# Tracing changes in a nanobody against an archaeal B box protein

The target was a B box-type domain-containing protein from a Thermoprotei archaeon, possibly just one domain of it: MECEICGNSVKVVNVCKICGRVVCSYDFNKSKNICLACEMALCEICGTYLSIGYCKKCERLICEDCSVKVGAEYICRECMRYDHEKR

The starting binder was a nanobody: DVQLVESGGGLVQPGGSLRLSCAASGRISRSDVMGWFRQAPGKEREFVVAILRSVTRYDAVSLEGRFTISRDNAKNTVYLQINSLRPEDTAVYYCASASREGFLNARNEDYVAYWGQGTLVTVSS

Structure prediction before any mutation:
Amino acid sequence: MECEICGNSVKVVNVCKICGRVVCSYDFNKSKNICLACEMALCEICGTYLSIGYCKKCERLICEDCSVKVGAEYICRECMRYDHEKR
Amino acid sequence: DVQLVESGGGLVQPGGSLRLSCAASGRISRSDVMGWFRQAPGKEREFVVAILRSVTRYDAVSLEGRFTISRDNAKNTVYLQINSLRPEDTAVYYCASASREGFLNARNEDYVAYWGQGTLVTVSS
């Protein structure tokens, strides 16, 4: 069986709960049961959902639930709260 | 353009430790991948470790636990702490930066956008 991220042969397989990739232990987060590809795409605010883009202000990856769309851009809830407080 | 400058190499005894630094000049976004490769005498350059945000990946189990990568975005600097040094760790260590796609393809140098000049680590026998 080949790891779907790195291509190495594997004896012990792990299956990502988000995308279903079959991966080796080096490409798997056992605490979250997700593969590396999904882990690197998680929202940096909640840590739960996949990101939909970057915050315009702080450049963090953010999911739909943690973002506010302003024009064509996304701003995270934390940066949006700060902007409101400065007004 | 980005320039990467490594420092912290030197001669150490087996079992010793070193901390390598890689200072970046120019703009490296928070989402860019930073990492380390090494080239032992007479060998091909090989992947050691990479970091993207708080996610790290190491090339081999034997490196995990002895090598620790960290990143200081305010200083635009990445660090490699190397503990329990062994003679086989003797190599020129190269700092590298890559786009996000390079994180999934960390062993493939074709994804590296910028290289440092290298810093030599020698572990005496």

The site centred on a target helix carrying Leu36, Ala37, Glu39 and Met40, flanked by loop residues Asp27 and Glu44 and strand residues Tyr54 and Leu61. Binder Leu52, Phe103 and Leu104 gathered around Met40, Val55 rested on Glu39, and four arginines, at binder positions 30, 53, 57 and 100, supplied salt bridges and hydrogen bonds. Numbering runs sequentially along each chain, without an antibody scheme.

Every structure and outcome here came from computation, not from an assay. Each trial was compared with the working design, the best one up to that point.

## Trial 1: R53M

Variant R53M, set against the target, showed a predicted loss in affinity. In CDR2, binder Arg53 had hydrogen-bonded to the backbone of target Met40, formed a salt bridge with Glu44 and lain against Leu61. The variant could not be placed reliably, so its contacts were unknown. Methionine offers no side-chain hydrogen-bond donor, which may matter here. The arginine stayed.

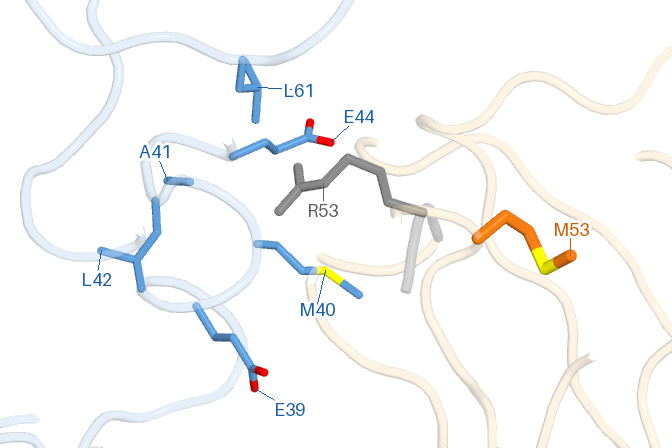
R53M near target Met40, Glu44 and Leu61, with the old side chain gray, the new one orange and target residues blue. Dashes in these pictures mark polar contacts in a single prediction; a bond that most other predictions lack is treated as absent in the text.

## Trial 2: S31R

The binder bearing S31R was predicted to stick far better than the working design. Ser31, in CDR1, had only grazed target Tyr54. Arginine lay against that ring and reached target Glu59 to form a salt bridge, so its length and charge both plausibly helped. Elsewhere, binder Arg57 gained a hydrogen bond to the backbone of target Tyr26, while binder Arg100 lost its bond to the Met40 backbone. S31R was carried forward.

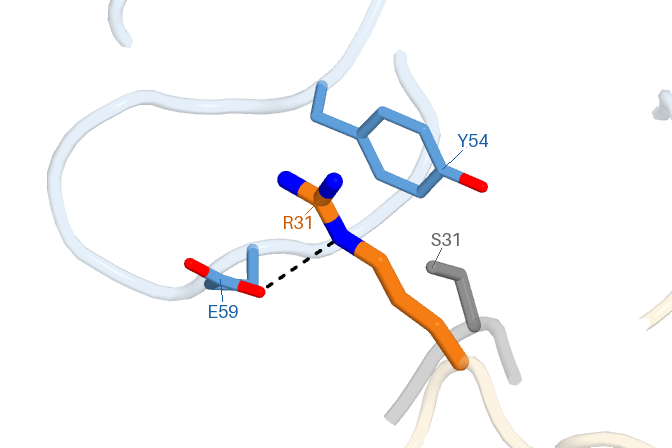
S31R with target Tyr54 and Glu59.

## Trial 3: R53H

Predicted binding improved with R53H. Histidine gave up the salt bridge to target Glu44 but kept the hydrogen bond to the Met40 backbone and the packing against Glu44 and Leu61. It also packed against and hydrogen-bonded to target Tyr54. The salt bridge was therefore dispensable, and a compact polar ring seemed to suit this spot. R53H joined the working design.

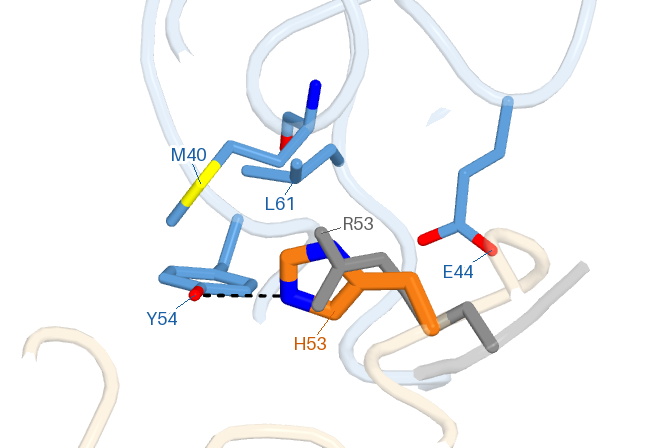
R53H among target Met40, Glu44, Tyr54 and Leu61.

## Trial 4: Y58E

Y58E brought a computed loss in affinity. Binder Tyr58, in CDR2, had just brushed target Tyr26, and glutamate made no lasting contact. Binder His53 also stopped packing against target Tyr54. The tyrosine may have supported its loop, or an added acid may have been unwelcome on this side of an acidic site, but the contacts did not settle it. The change was dropped.

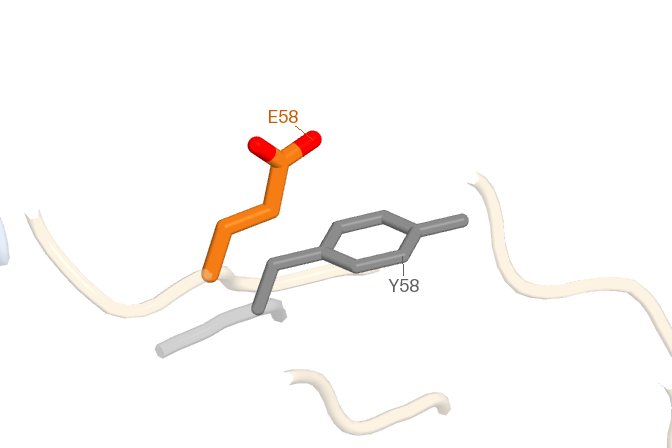
Y58E, with no target residue close enough to draw.

## Trial 5: R107L

With R107L, the binder was expected to hold the target far less well than the working design. Arg107, in CDR3, had lain against target Tyr26. Leucine made no persistent contact, and binder Arg57 lost its packing on the same tyrosine. Arginine's long reach and flat, charged tip suit an aromatic ring, and it may have steadied this whole edge of the interface. Arg107 was retained.

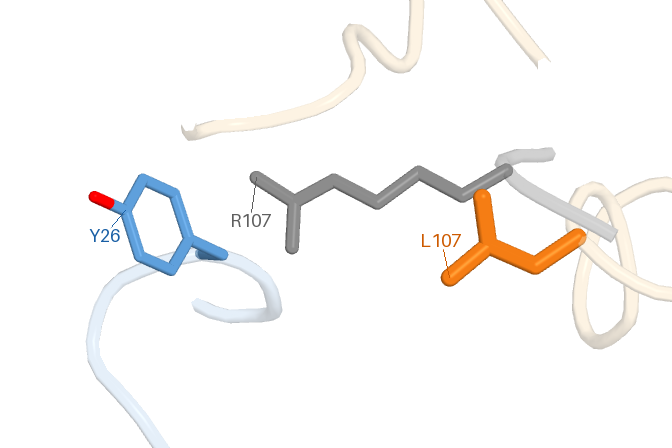
R107L beside target Tyr26.

## Trial 6: E101D

Modelled binding held about level with E101D. Neither acid at this CDR3 position engaged the target consistently, and shortening the side chain preserved its charge. Binder His53 lost its packing against target Glu44 at no evident cost. The working design stayed as it was.

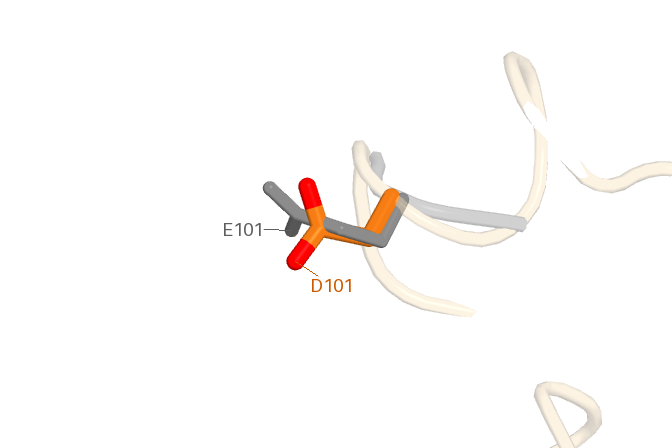
E101D, with no target residue within drawing range.

## Trial 7: S99K

Variant S99K showed essentially no change in predicted affinity. Like the serine it replaced in CDR3, lysine found no stable partner on the target. Extra positive charge apparently did little without an acid to pair with, and the change was not adopted here.

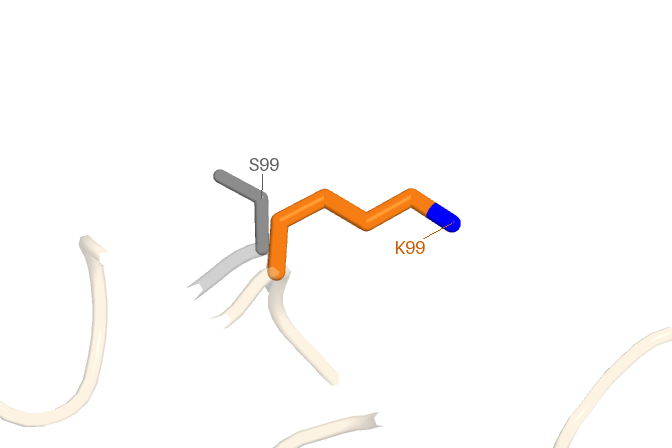
S99K, with no target residue near enough to show.

## Trial 8: R31K

The binder carrying R31K was predicted to stick about as well as the working design. In this comparison Arg31 packed against target Tyr54, without the Glu59 salt bridge seen earlier, and lysine packed there too. This suggested that a long, basic side chain mattered more than arginine's particular tip. Arg31 remained.

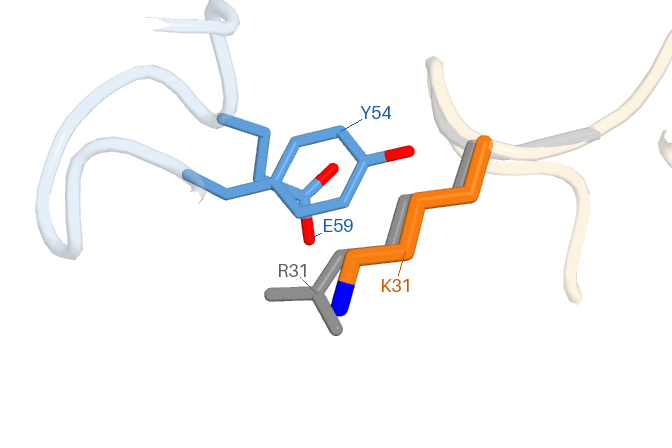
R31K alongside target Tyr54 and Glu59.

## Trial 9: R31S

Predicted binding worsened with R31S, a return to the starting residue. Serine hydrogen-bonded to target Tyr54 but no longer packed against it, and binder His53 lost both its contacts with that tyrosine. A short polar side chain seemed a poor substitute for one that could lie along the ring. The reversion was discarded.

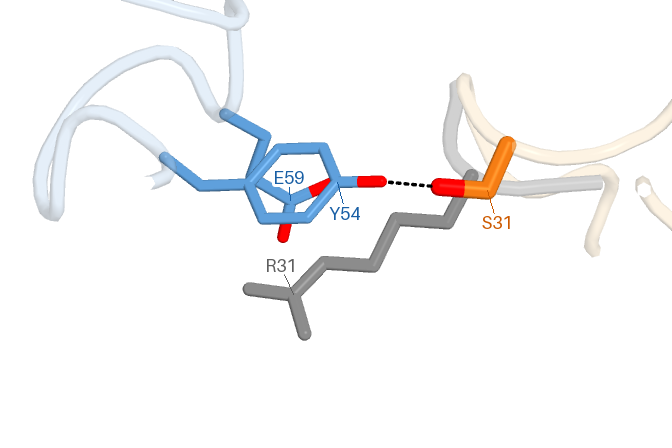
R31S next to target Tyr54 and Glu59.

## Trial 10: R30V, Y58M and R107L

Together, R30V, Y58M and R107L gave a large predicted loss in affinity, and no trustworthy pose emerged. Binder Arg30 had formed a salt bridge with target Glu44, which valine cannot do, and had packed against Glu59. Binder Tyr58 and Arg107 had both bordered target Tyr26. R107L had been very costly alone and could have been enough, so the effects of the other two remained unknown. None was kept.

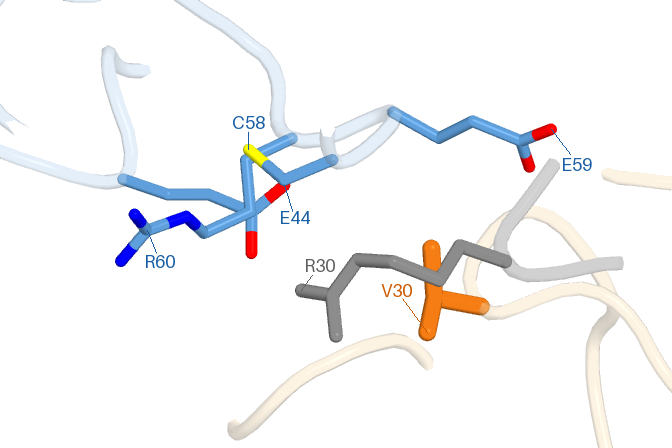
R30V near target Glu44, Cys58, Glu59 and Arg60.

## Trial 11: S29K, H53M and L104M

The binder bearing S29K, H53M and L104M was modelled as sticking far worse than the working design, and its position on the target was uncertain. Ser29 had only skimmed target Glu59, but Leu104 had nestled among target Ile5, Leu36, Ala37 and Met40, a hydrophobic patch that a more flexible methionine might fill less well. H53M removed the ring that hydrogen-bonded to Met40 and Tyr54. Methionine had already fared poorly at 53, making it a suspect, though blame could not be divided. The set was dropped.

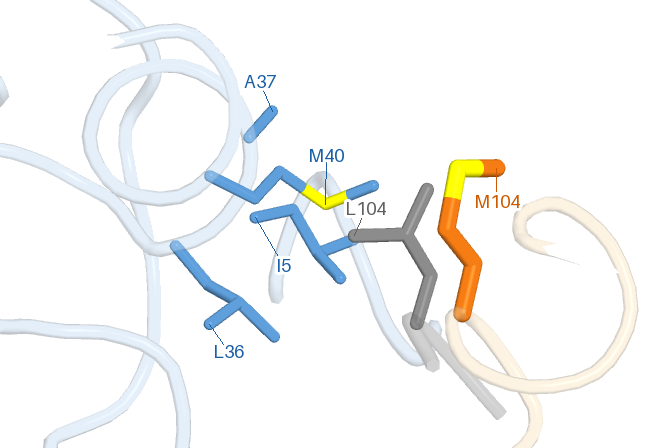
L104M with target Ile5, Leu36, Ala37 and Met40, the variant laid onto the earlier design's pose.

## Trial 12: R30K, H53K and F103W

Computed binding worsened sharply with R30K, H53K and F103W, leaving no dependable pose to inspect. Lysine kept the charge at binder position 30 but not arginine's forked grip for target Glu44. At 53, a flexible chain replaced the ring, and tryptophan added bulk where Phe103 had met target Leu36 and Met40. Any of these could have upset the fit, and none went forward.

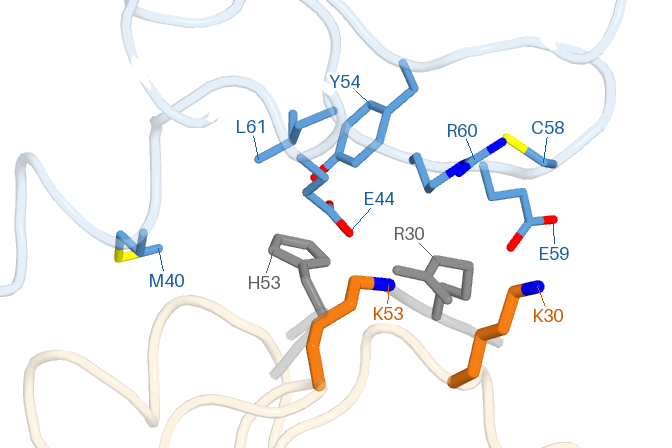
H53K and R30K with target Met40, Glu44, Tyr54, Glu59 and their neighbours.

## Trial 13: S54A, V55I and F103Y

The variant with S54A, V55I and F103Y showed about the same predicted affinity. Binder Ala54 lost serine's marginal contact with target Glu44, Ile55 reached Met40 as well as Glu39, and Tyr103 kept the packing on Leu36 and Met40. Binder Arg100 regained its bond to the Met40 backbone, while His53 lost touch with target Tyr54. These conservative changes seemed tolerated, though gains and losses could have cancelled. They were not adopted.

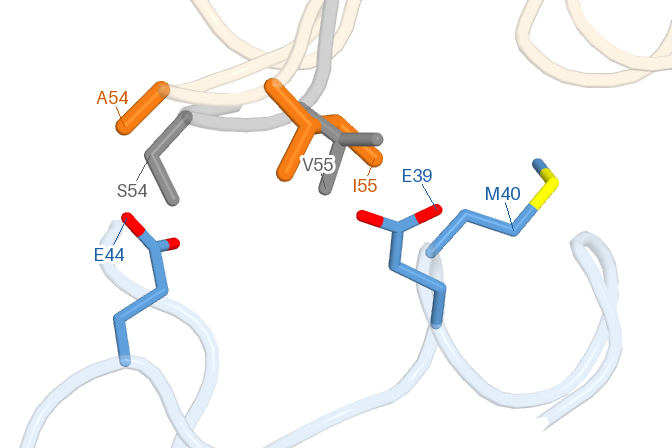
V55I and S54A beside target Glu39, Met40 and Glu44.

## Trial 14: S99K, E101D and G102D

The binder combining S99K, E101D and G102D was predicted to stick better than the working design. None of these CDR3 positions held a steady target contact before or after. Elsewhere, binder Arg57 switched its salt bridge from target Asp27 to Glu39, Arg100 gained the hydrogen bond to the Met40 backbone, and His53 lost its Tyr54 contacts.

The effect was presumably indirect, perhaps through the shape of CDR3. S99K and E101D had each been neutral alone, but G102D was never tried separately, so its contribution could not be distinguished from a joint effect. All three were carried forward.

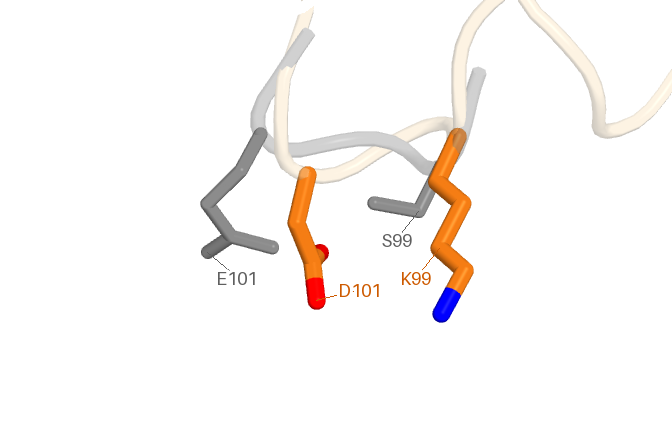
S99K and E101D, with no target residue close enough to appear.

## Trial 15: F103V

Predicted binding fell steeply with F103V. Binder Phe103 had covered target Leu36 and Met40, whereas valine kept contact with neither. Binder Val55 picked up Met40, but His53 lost its backbone hydrogen bond there, and Arg57 and Arg107 both stopped packing on target Tyr26. Since tyrosine had been tolerated at 103, a ring of about that size probably helped seat the wider interface. Phe103 stayed.

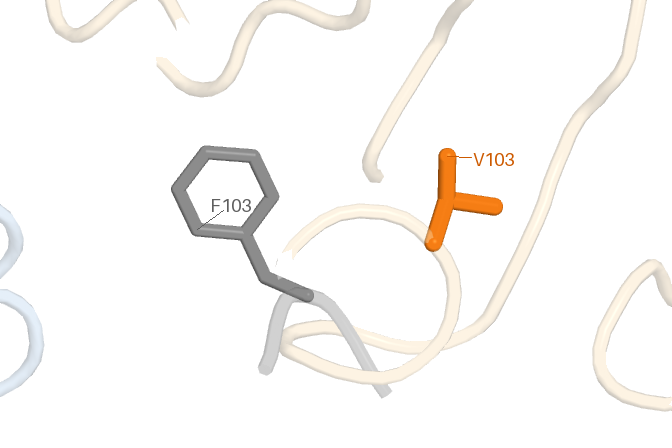
F103V, with the old binder laid onto the new pose and no target residue close enough to draw.

## Trial 16: R30K, R31V and L52V

R30K, R31V and L52V together produced a large computed loss in affinity, with no convincing pose. Binder Arg30 had by then been engaging target Glu44, Glu59 and Arg60, and Arg31 had packed on Tyr54 and paired with Glu59. Valine at 31 removed both reach and charge, while valine at 52 shortened a side chain that had rested on target Met40. Each was a plausible cost, but none was isolated. All were discarded.

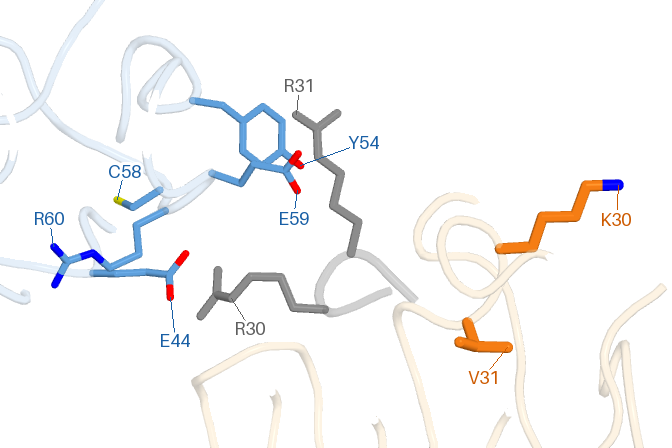
R30K and R31V near target Glu44, Tyr54 and Glu59, the variant laid onto the earlier design's pose.

## Trial 17: H53T, V55S and R100W

The binder bearing H53T, V55S and R100W was expected to stick far worse than the working design, and it could not be positioned with confidence. His53 and Arg100 had both hydrogen-bonded to the backbone of target Met40, and Val55 had packed against Glu39. Threonine may have been too short, serine too small and polar, or tryptophan too bulky; the trial could not tell these apart. The working design stood.

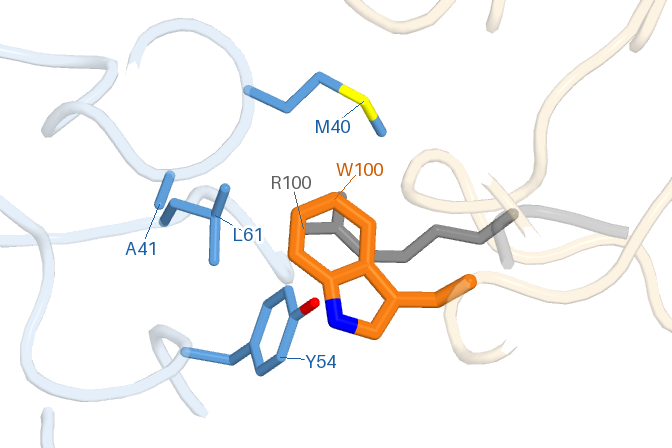
R100W with target Met40, Ala41, Tyr54 and Leu61.

## The final design

The best design came from trial 14 and carried S31R, R53H, S99K, E101D and G102D. It was predicted to bind far better than the starting nanobody, with a confidently modelled interface.

Its sequence was: DVQLVESGGGLVQPGGSLRLSCAASGRISRRDVMGWFRQAPGKEREFVVAILHSVTRYDAVSLEGRFTISRDNAKNTVYLQINSLRPEDTAVYYCASAKRDDFLNARNEDYVAYWGQGTLVTVSS

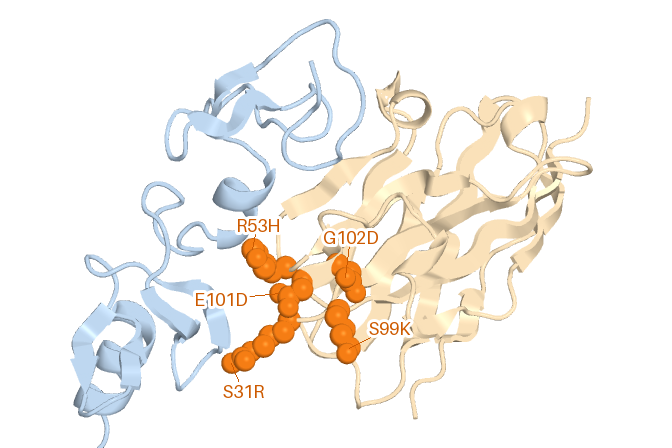
The final complex, target pale blue and binder pale orange, with side chains that differ from the start as orange spheres.

## What this target wants from a binder

The predictions favored a hydrophobic core around target Met40 and Leu36, supplied by binder Leu52, Leu104 and an aromatic ring at 103, either phenylalanine or possibly tyrosine. Binder His53 and Arg100 added hydrogen bonds to the Met40 backbone, with histidine preferred over arginine at 53. Valine at 55 covered target Glu39, and isoleucine appeared acceptable there.

Around that core, the models favored long, basic side chains facing the target's acids and tyrosines: Arg30 at Glu44, arginine or lysine at 31 on Tyr54, Arg57 at Glu39 and Tyr26, and Arg107 on Tyr26. The support for positions 30, 52, 57, 100 and 104 was weaker, since none was changed alone. Lys99, Asp101 and Asp102 helped as a group, apparently without direct contact.

The predictions argued most strongly against valine at 103 and leucine at 107, and also against methionine at 53, serine at 31 and glutamate at 58. Every trial that replaced Arg30 or His53 along with other residues also did badly, so the safest course is to leave both in place.